The binder covers a patch made mostly of loops, with a short stretch of helix, on a metallo-beta-lactamase domain-containing protein from Pseudomonadota. All structures and binding effects here are model predictions, and experiments might show otherwise.

The target's sequence is: MNITHIRNATQIIHYAGKRFLIDPMLADKGAWPGFPGTARSELRNPLVELPFSRDKIVDVDAVIVTHTHDDHWDAAAIAAIPKTLPVFAQHEADAALLRSQGFQDLRLLSADSEFAGVRLQKTTSGQHGSDRTYAVPAMAERLGEACGVVFRHPQEKTLWLVGDTIWRDDIAADLLKLRPDVVVLNAGYAHVIGFGPIIMGKEDLLNVHFTLPEAKIMAIHLEAVNHCLVSREEMRQYALDNQIADVVSIPQDGETVVY

The binder, a nanobody, starts as: QVQLVESGGGLVQAGGSLRLSCAASGSDISNIDLGWYRQAPGKQREVVATSILEDITSYADSVKGRFTISRDNDKNTVDLQMNNLKPEDTADYYCRAYEFTPGGGFKEYWGQGTQVTVSS

Structure prediction before any mutation:
């Protein structure tokens, strides 16, 4: 398999002869406002331009949308993605939203979902913030649920896209149960004012490595949206300082990593 | 379709006080994030104070301890009490609101602004 990193959580995954577009944020730099109630909300998103044309990016076999926040599913993606492409959603509410946006082939991620012989196993969707954050009903509604996806095929290494989450006991348990060969972490340390992080940060590279030492780690969701506080440089230095740089990849926008 | 109208700006002497008010219409502010921003001549627009839900507030370091953001849900307003004003507080002050949409999206709204001039 190979993974071409586009921007933020947006990736093109070549897996078992198929192309998957993940969490497309396809707007021009500065096209929409910073996330409300988050760190540096005066900055406009995306913070950086796309590395390729939209026409090239959307030339795929299927789309996977782990959740519908604007940094994972924006208006430019709705406009650019052909309405006839298969689109996988985490649950029925997201599928209904995508259907209302004109998408014609909506599929649900489940424990046994698949595409063209590739197994697409939904990991347990959960809150992608602390228990304290989700104890506030208005905040739980705003953040919603986010899921991860496990890719499996007999001719490929097992890939886990963890999705938007903080480090939690269920993530550690799932690492040991699933035993993925490659783990992709949304690790930009996105912050909500008054509540703290809603995704992983650099320290969670070590949490994953300690739990499953033989897994390769890719760190993404960096340097592309206002509320992500960790840079690629900080992430790289952390991996070096903790002697895990040999199992950690931190792709630049437009970079392809082969596994 | 949220509309925001600021009021309460004007000329004040250094050390004085002003109270800015932002009246919202077209939506109930109880579930909207609101903030005050300012833009001084020749500078970029900056955040002054934010109100996230009813009980979470944040302030720029330059105004902390002098400015207080507050809501009145019955009047559908968000206010900025500005005390011990300094000449560097001279700016156009803007109210900003975010309306959340299904699926975790949002829309941004701005008022037209109110001018504050602090003389020495």
């Amino acid at each position: 398999m190979n993974i071409t990193h586009i921007r933020n959580a947006t990736q093109i995954i070549h897996y078992a002869g198929k192309r998957f577009l993940i969490d497309p944020m396809l707007a021009d730099k500065g096209a929409w406002p910073g996330f409300p109630g988050t760190a540096r909300s005066e900055l406009r998103n995306p913070l950086v331009e796309l590395p390729f044309s939209r026409d090239k990016i959307v030339d795929v076999d299927a789309v996977i949308v782990t959740h519908t926040h604007d940094d994972h599913w924006d208006a430019a993606a709705i406009a650019a993605i052909p309405k006839t492409l298969p689109v996988f959603a985490q649950h029925e509410a997201d599928a209904a939203l995508l259907r209302s946006q004109g998408f014609q082939d909506l599929r649900l991620l489940s424990a046994d979902s698949e595409f063209a012989g590739v197994r697409l196993q939904k990991t347990t969707s959960g809150q992608h913030g602390s228990d304290r954050t989700y104890a506030v009903p208005a905040m739980a509604e705003r953040l919603g649920e986010a899921c991860g996806v496990v890719f499996r095929h007999p001719q490929e290494k097992t890939l886990w896209l963890v999705g938007d989450t903080i480090w939690r006991d269920d993530i550690a348990a799932d690492l040991l149960k699933l035993r993925p060969d490659v783990v992709v972490l949304n690790a930009g340390y996105a912050h909500v004012i008054g509540f703290g992080p809603i995704i992983m940060g650099k320290e969670d590279l070590l949490n994953v490595h300690f739990t499953l030492p033989e897994a390769k780690i890719m760190a993404i969701h960096l340097e592309a949206v206002n509320h992500c506080l960790v840079s690629r440089e900080e992430m790289r230095q952390y991996a070096l300082d903790n002697q895990i740089a040999d199992v950690v990849s931190i792709p630049q926008d437009g970079e392809t990593v082969v596994y | 379709q949220v509309q925001l109208v600021e009021s309460g700006g004007g000329l004040v002497q250094a050390g004085g006080s002003l109270r800015l008010s932002c009246a919202a219409s077209g939506s109930d502010i109880s579930n909207i994030d609101l903030g005050w921003y300012r833009q001084a001549p020749g500078k970029q627009r900056e955040v002054v104070a934010t109100s996230i839900l009813e009980d979470i507030t944040s302030y720029a370091d330059s105004v902390k301890g002098r400015f207080t953001i507050s809501r009145d849900n019955d009047k559908n307003t968000v206010d900025l009490q500005m005390n011990n004003l300094k000449p560097e507080d001279t700016a156009d002050y803007y109210c900003r609101a975010y309306e959340f949409t299904p699926g975790g999206g949002f829309k941004e709204y701005w008022g037209q602004g109110t001018q504050v001039t602090v003389s020495s």

Residues are numbered sequentially along each chain, not by an antibody scheme. Each round mutates the template, meaning the best design so far.

## Round 1: R96H

Is the binder predicted to attach better after R96H, in CDR3? No, less well. The binder's Arg96 only grazes the target's Pro33, Gly34, Ser41 and Glu42, yet with histidine no reliable binding arrangement emerges. Such light contacts hardly explain the loss. Arginine stays.

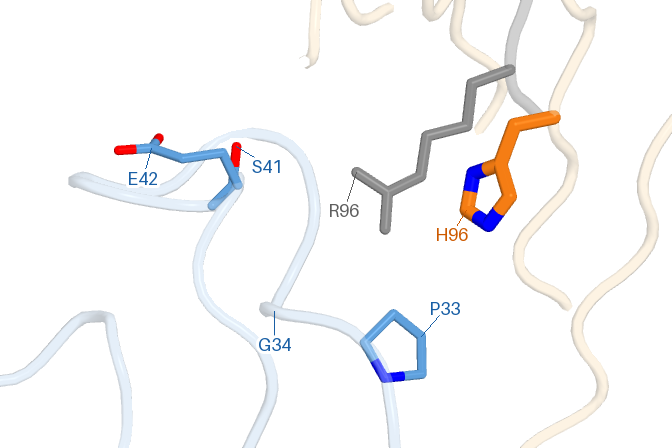
R96H beside the target's Pro33, Gly34, Ser41 and Glu42, with the old side chain gray, the new one orange and target residues blue. Dashes in these pictures mark polar contacts in a single prediction; the discussion ignores those that don't recur across predictions.

## Round 2: S58G

Would S58G, in CDR2, enhance affinity, reduce it or leave it alone? It enhances predicted affinity and joins the template. Serine rests against the target's Ile193, which glycine only brushes.

Elsewhere, the binder's Asp33 and Thr50 settle against the target's Pro36 and Gly37 respectively, and its Val47 gains a backbone hydrogen bond to the target's Glu42. The binder's Ile52 leaves Ile193, and its Gly103 loses a backbone hydrogen bond to the target's Thr68. Removing the side chain may let the nanobody seat differently.

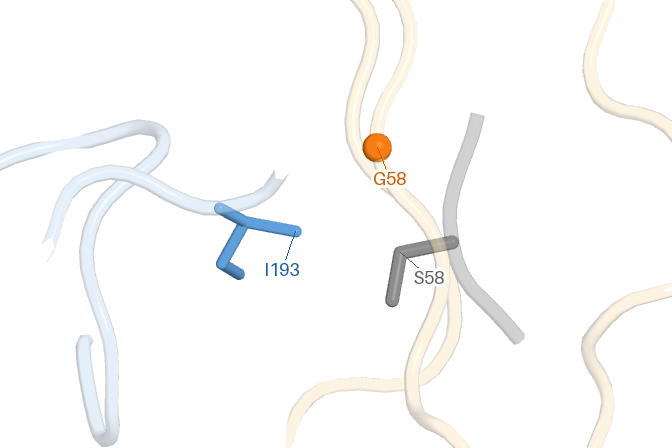
S58G beside the target's Ile193.

## Round 3: I52L and G104K

What is the expected effect of I52L in CDR2 together with G104K in CDR3? They are expected to enhance binding, and both carry forward. Leucine keeps isoleucine's contacts with the target's Pro36 and Gly37 and also reaches Arg142. The binder's Ile56 gains the target's Ala138, while its Leu53 loses Ala138 and Arg142. Position 104 makes no lasting contact before or after, but neither mutation can be credited alone.

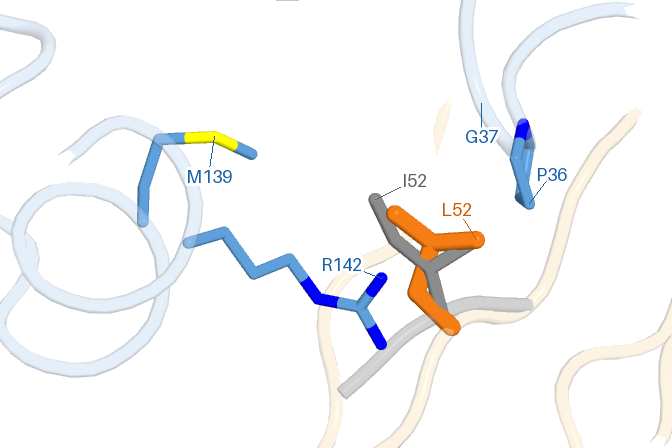
I52L among the target's Pro36, Gly37, Met139 and Arg142.

## Round 4: K107V

Does K107V, in CDR3, make this a weaker binder? No, it is predicted to be a stronger one, and becomes the template. Lysine has no stable contact with the target, and valine merely skims the target's Pro33, so the contacts leave the gain unexplained.

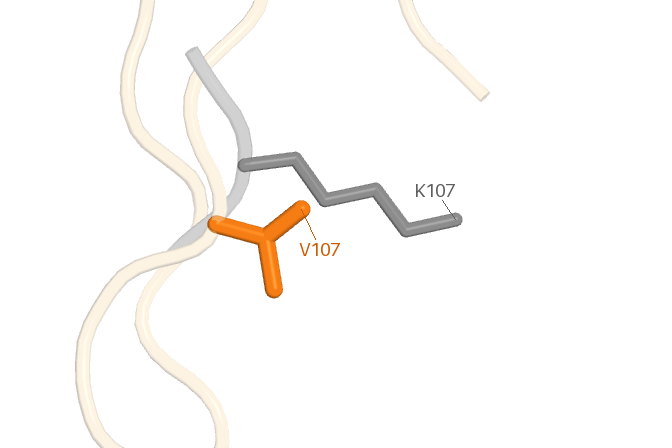
K107V, with no target residue close enough to draw.

## Round 5: Y59F

Is Y59F, in CDR2, an improvement or a regression? Neither: modelled binding is on par, and the template keeps tyrosine. Either ring lightly touches the target's Ile193, suggesting that the hydroxyl contributes little.

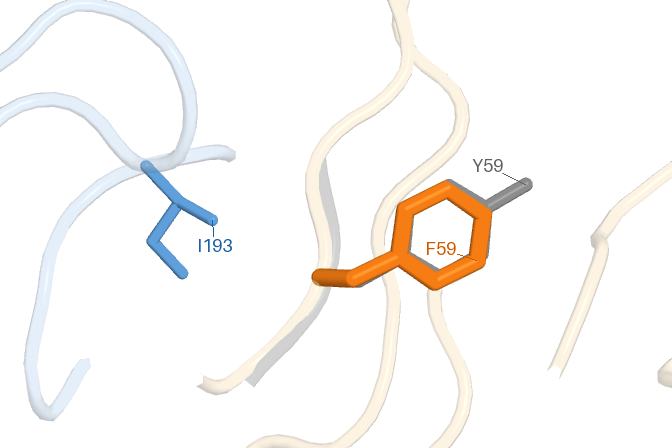
Y59F beside the target's Ile193.

## Round 6: D33I

Which way, if any, does binding move with D33I, in CDR1? Sharply downward in the prediction, so aspartate stays. The binder's Asp33 lies against the target's Pro36 and forms a salt bridge with Arg142. With isoleucine, the binder cannot be placed with confidence, plausibly because a hydrocarbon side chain offers the arginine no opposite charge.

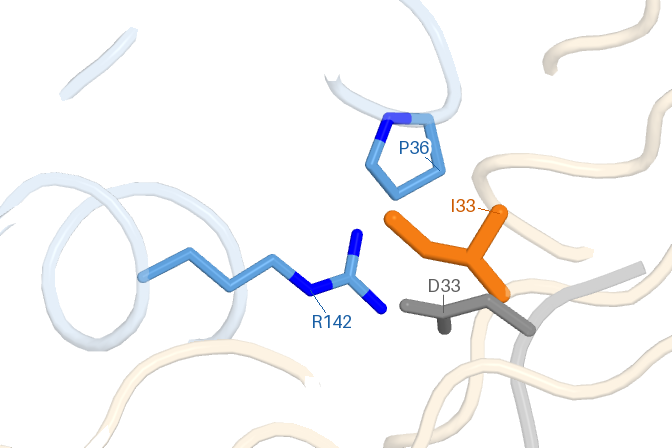
D33I beside the target's Pro36 and Arg142.

## Round 7: Y98W

Does the binder attach better after Y98W, in CDR3? No, it is predicted to attach about as before. Tyrosine leans on the target's Pro36. Tryptophan keeps that contact, adds Pro33 and hydrogen-bonds to the backbone of Gly34. These extra contacts bring no evident benefit, and the template is unchanged.

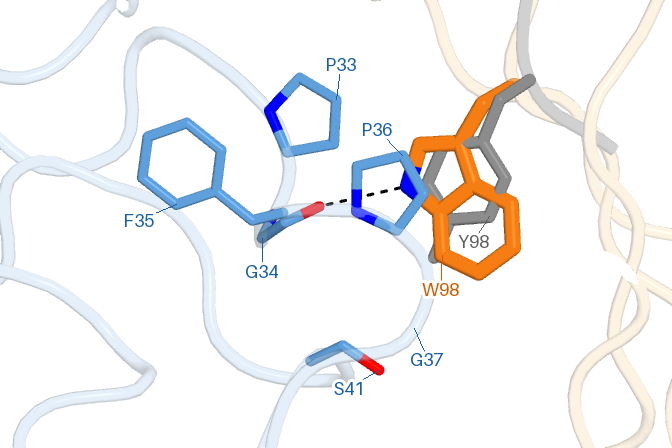
Y98W beside the target's Pro33 to Gly37 and Ser41.

## Round 8: Y98H

Is Y98H affinity-enhancing, affinity-reducing or neutral? It is computed to be affinity-enhancing and enters the template. Histidine touches the target's Pro33 as well as Pro36, and the binder's framework residue Trp110 now meets the target's Glu42. Tryptophan at 98 also reaches Pro33, so that contact alone cannot explain the gain. Perhaps the smaller ring fits this loop more comfortably.

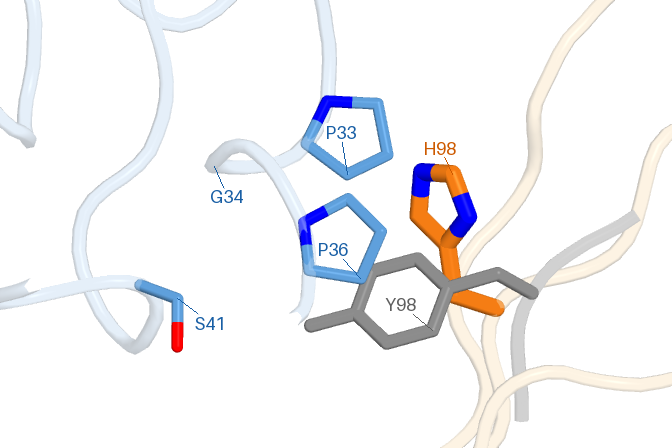
Y98H beside the target's Pro33, Gly34, Pro36 and Ser41.

## Round 9: D33E and Y59F

What should we expect from D33E in CDR1 combined with Y59F in CDR2? Binding is expected to diminish greatly, and neither is kept. The template's salt bridge to the target's Arg142 gives way to a complex too uncertain to interpret. Since Y59F alone is neutral on an earlier template, D33E is the likelier cause. Glutamate retains the charge but is one carbon longer, so reach may matter too.

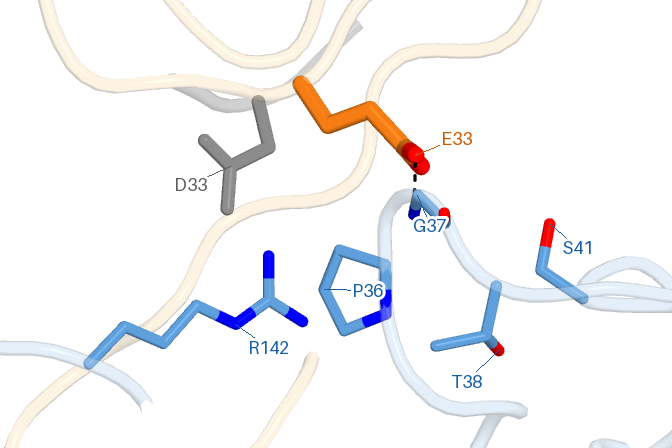
D33E among the target's Pro36, Gly37, Thr38, Ser41 and Arg142.

## Round 10: G103D

Does G103D, in CDR3, weaken the binder? No, predicted binding is essentially unchanged, and glycine stays. Neither residue holds a steady contact with the target, so the new charge probably faces solvent.

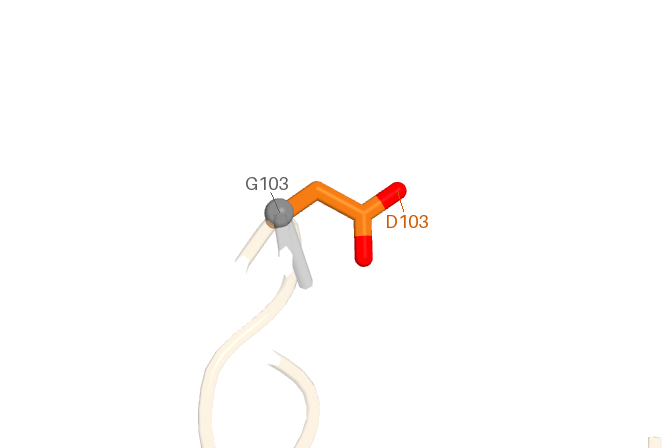
G103D, with no target residue near enough to show.

## Round 11: E108V

Is E108V, in CDR3, a step forward or back from the template? A large step back in modelled binding, so it is dropped. Glutamate sits against the target's Pro33 and forms a salt bridge with Arg44. Valine preserves the proline contact but loses the bridge, which points to the charge pair as the valuable part.

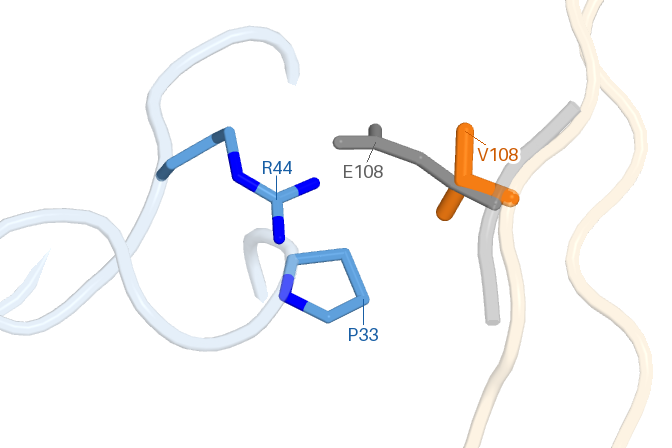
E108V beside the target's Pro33 and Arg44.

## Round 12: R96M

In which direction, if any, does R96M in CDR3 shift binding? Predicted binding falls steeply, and arginine remains. In this template, the binder's Arg96 hydrogen-bonds to the backbone of the target's Gly34. Methionine makes no lasting contact, and the binder's Trp110 loses the target's Glu42. Since histidine also fares worse, the position seems to need a long hydrogen-bond donor.

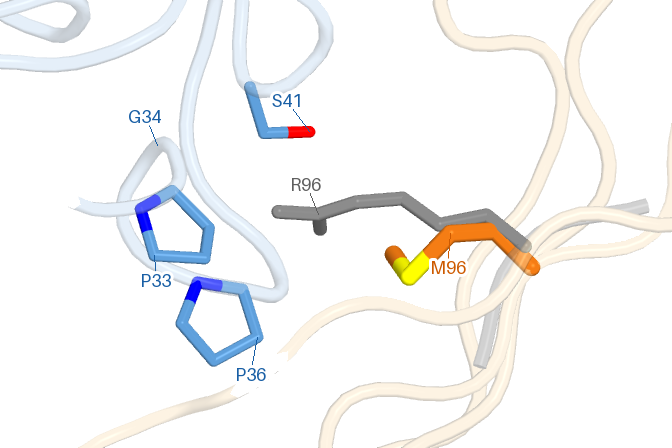
R96M beside the target's Pro33, Gly34, Pro36 and Ser41.

## Round 13: L52Y

After L52Y, in CDR2, does the binder hold the target better? No, it is predicted to hold far less well, so leucine stays. Leucine nestles against the target's Pro36, Gly37 and Arg142, whereas tyrosine yields no trustworthy placement of the binder. A space that accepts isoleucine and leucine may be too tight for the ring.

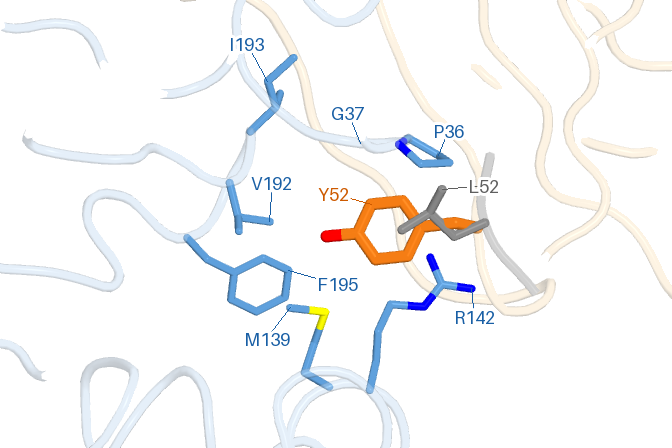
L52Y among the target's Pro36, Gly37, Met139, Arg142, Val192, Ile193 and Phe195.

## Round 14: D33G and L52V

Do D33G in CDR1 and L52V in CDR2 together raise affinity, lower it or leave it alone? They lower predicted affinity greatly and are discarded. Both original residues touch the target's Pro36 and Arg142, and the variant has no dependable bound structure. Glycine cannot form the salt bridge and valine has less reach, but their effects cannot be separated.

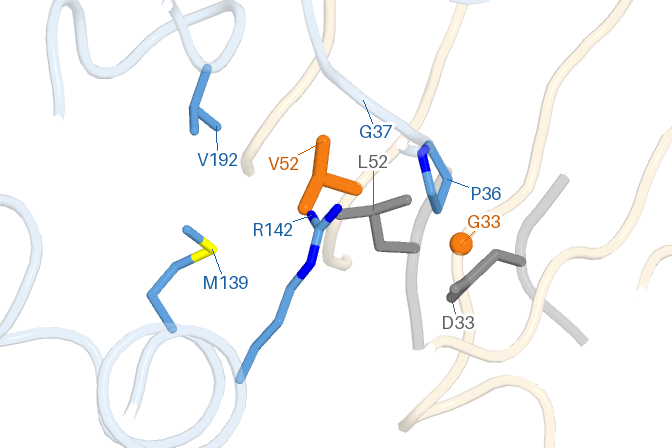
L52V and D33G among the target's Pro36, Gly37, Met139, Arg142 and Val192.

## Round 15: T50Q

What effect is T50Q, in CDR2, expected to have? It is expected to diminish binding severely, so threonine stays. Threonine rests on the target's Gly37. Glutamine does too, adding hydrogen bonds to Ser41 and the backbone of Gly37 and Thr38.

The binder's Leu53 regains the target's Ala138, but its Arg45, Val47 and Leu52 lose the target's Glu42, Ile193 and Pro36 respectively. The longer side chain may make its bonds at the cost of the surrounding fit.

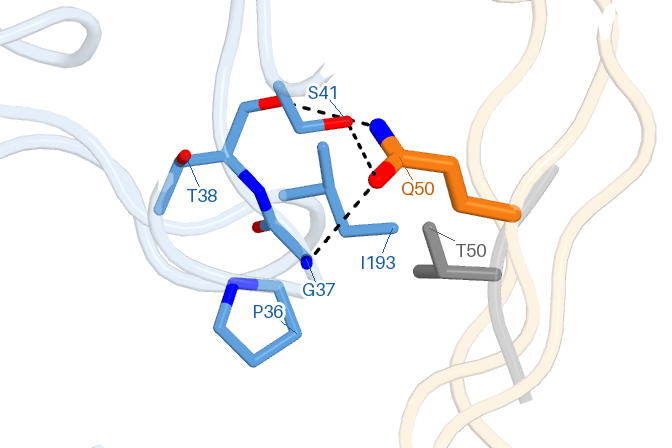
T50Q among the target's Pro36, Gly37, Thr38, Ser41 and Ile193.

## What this target wants

The best design carries I52L, S58G, Y98H, G104K and K107V. It has a confidently modelled interface and is predicted to bind far better than the starting nanobody.

Its sequence is: QVQLVESGGGLVQAGGSLRLSCAASGSDISNIDLGWYRQAPGKQREVVATSLLEDITGYADSVKGRFTISRDNDKNTVDLQMNNLKPEDTADYYCRAHEFTPGKGFVEYWGQGTQVTVSS

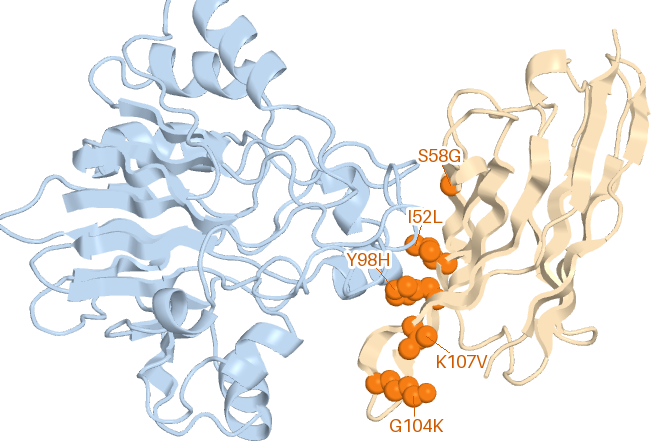
The whole final complex, with the target pale blue, the binder pale orange and side chains that differ from the start as orange spheres.

The predictions favor a binder anchored by Asp33 and Glu108, paired with the target's Arg142 and Arg44 respectively, and by Arg96 bonding to the backbone of the target's Gly34. Along the target's Pro33 to Gly37 loop, they favor modestly sized side chains: threonine at 50, leucine at 52 and histidine at 98. Glycine at 58 and valine at 107 help despite little direct contact.

Around this core, the binder's Ile56 covers the target's hydrophobic Ala138, Met139 and Phe195, while its framework residues Tyr37, Arg45, Val47 and Trp110 gather at the target's Glu42, although no round tests these positions.

The predictions argue against removing either acidic anchor, replacing Arg96, adding bulk at 50 or 52, and probably lengthening Asp33. They favor preserving the overall fit over simply adding hydrogen bonds.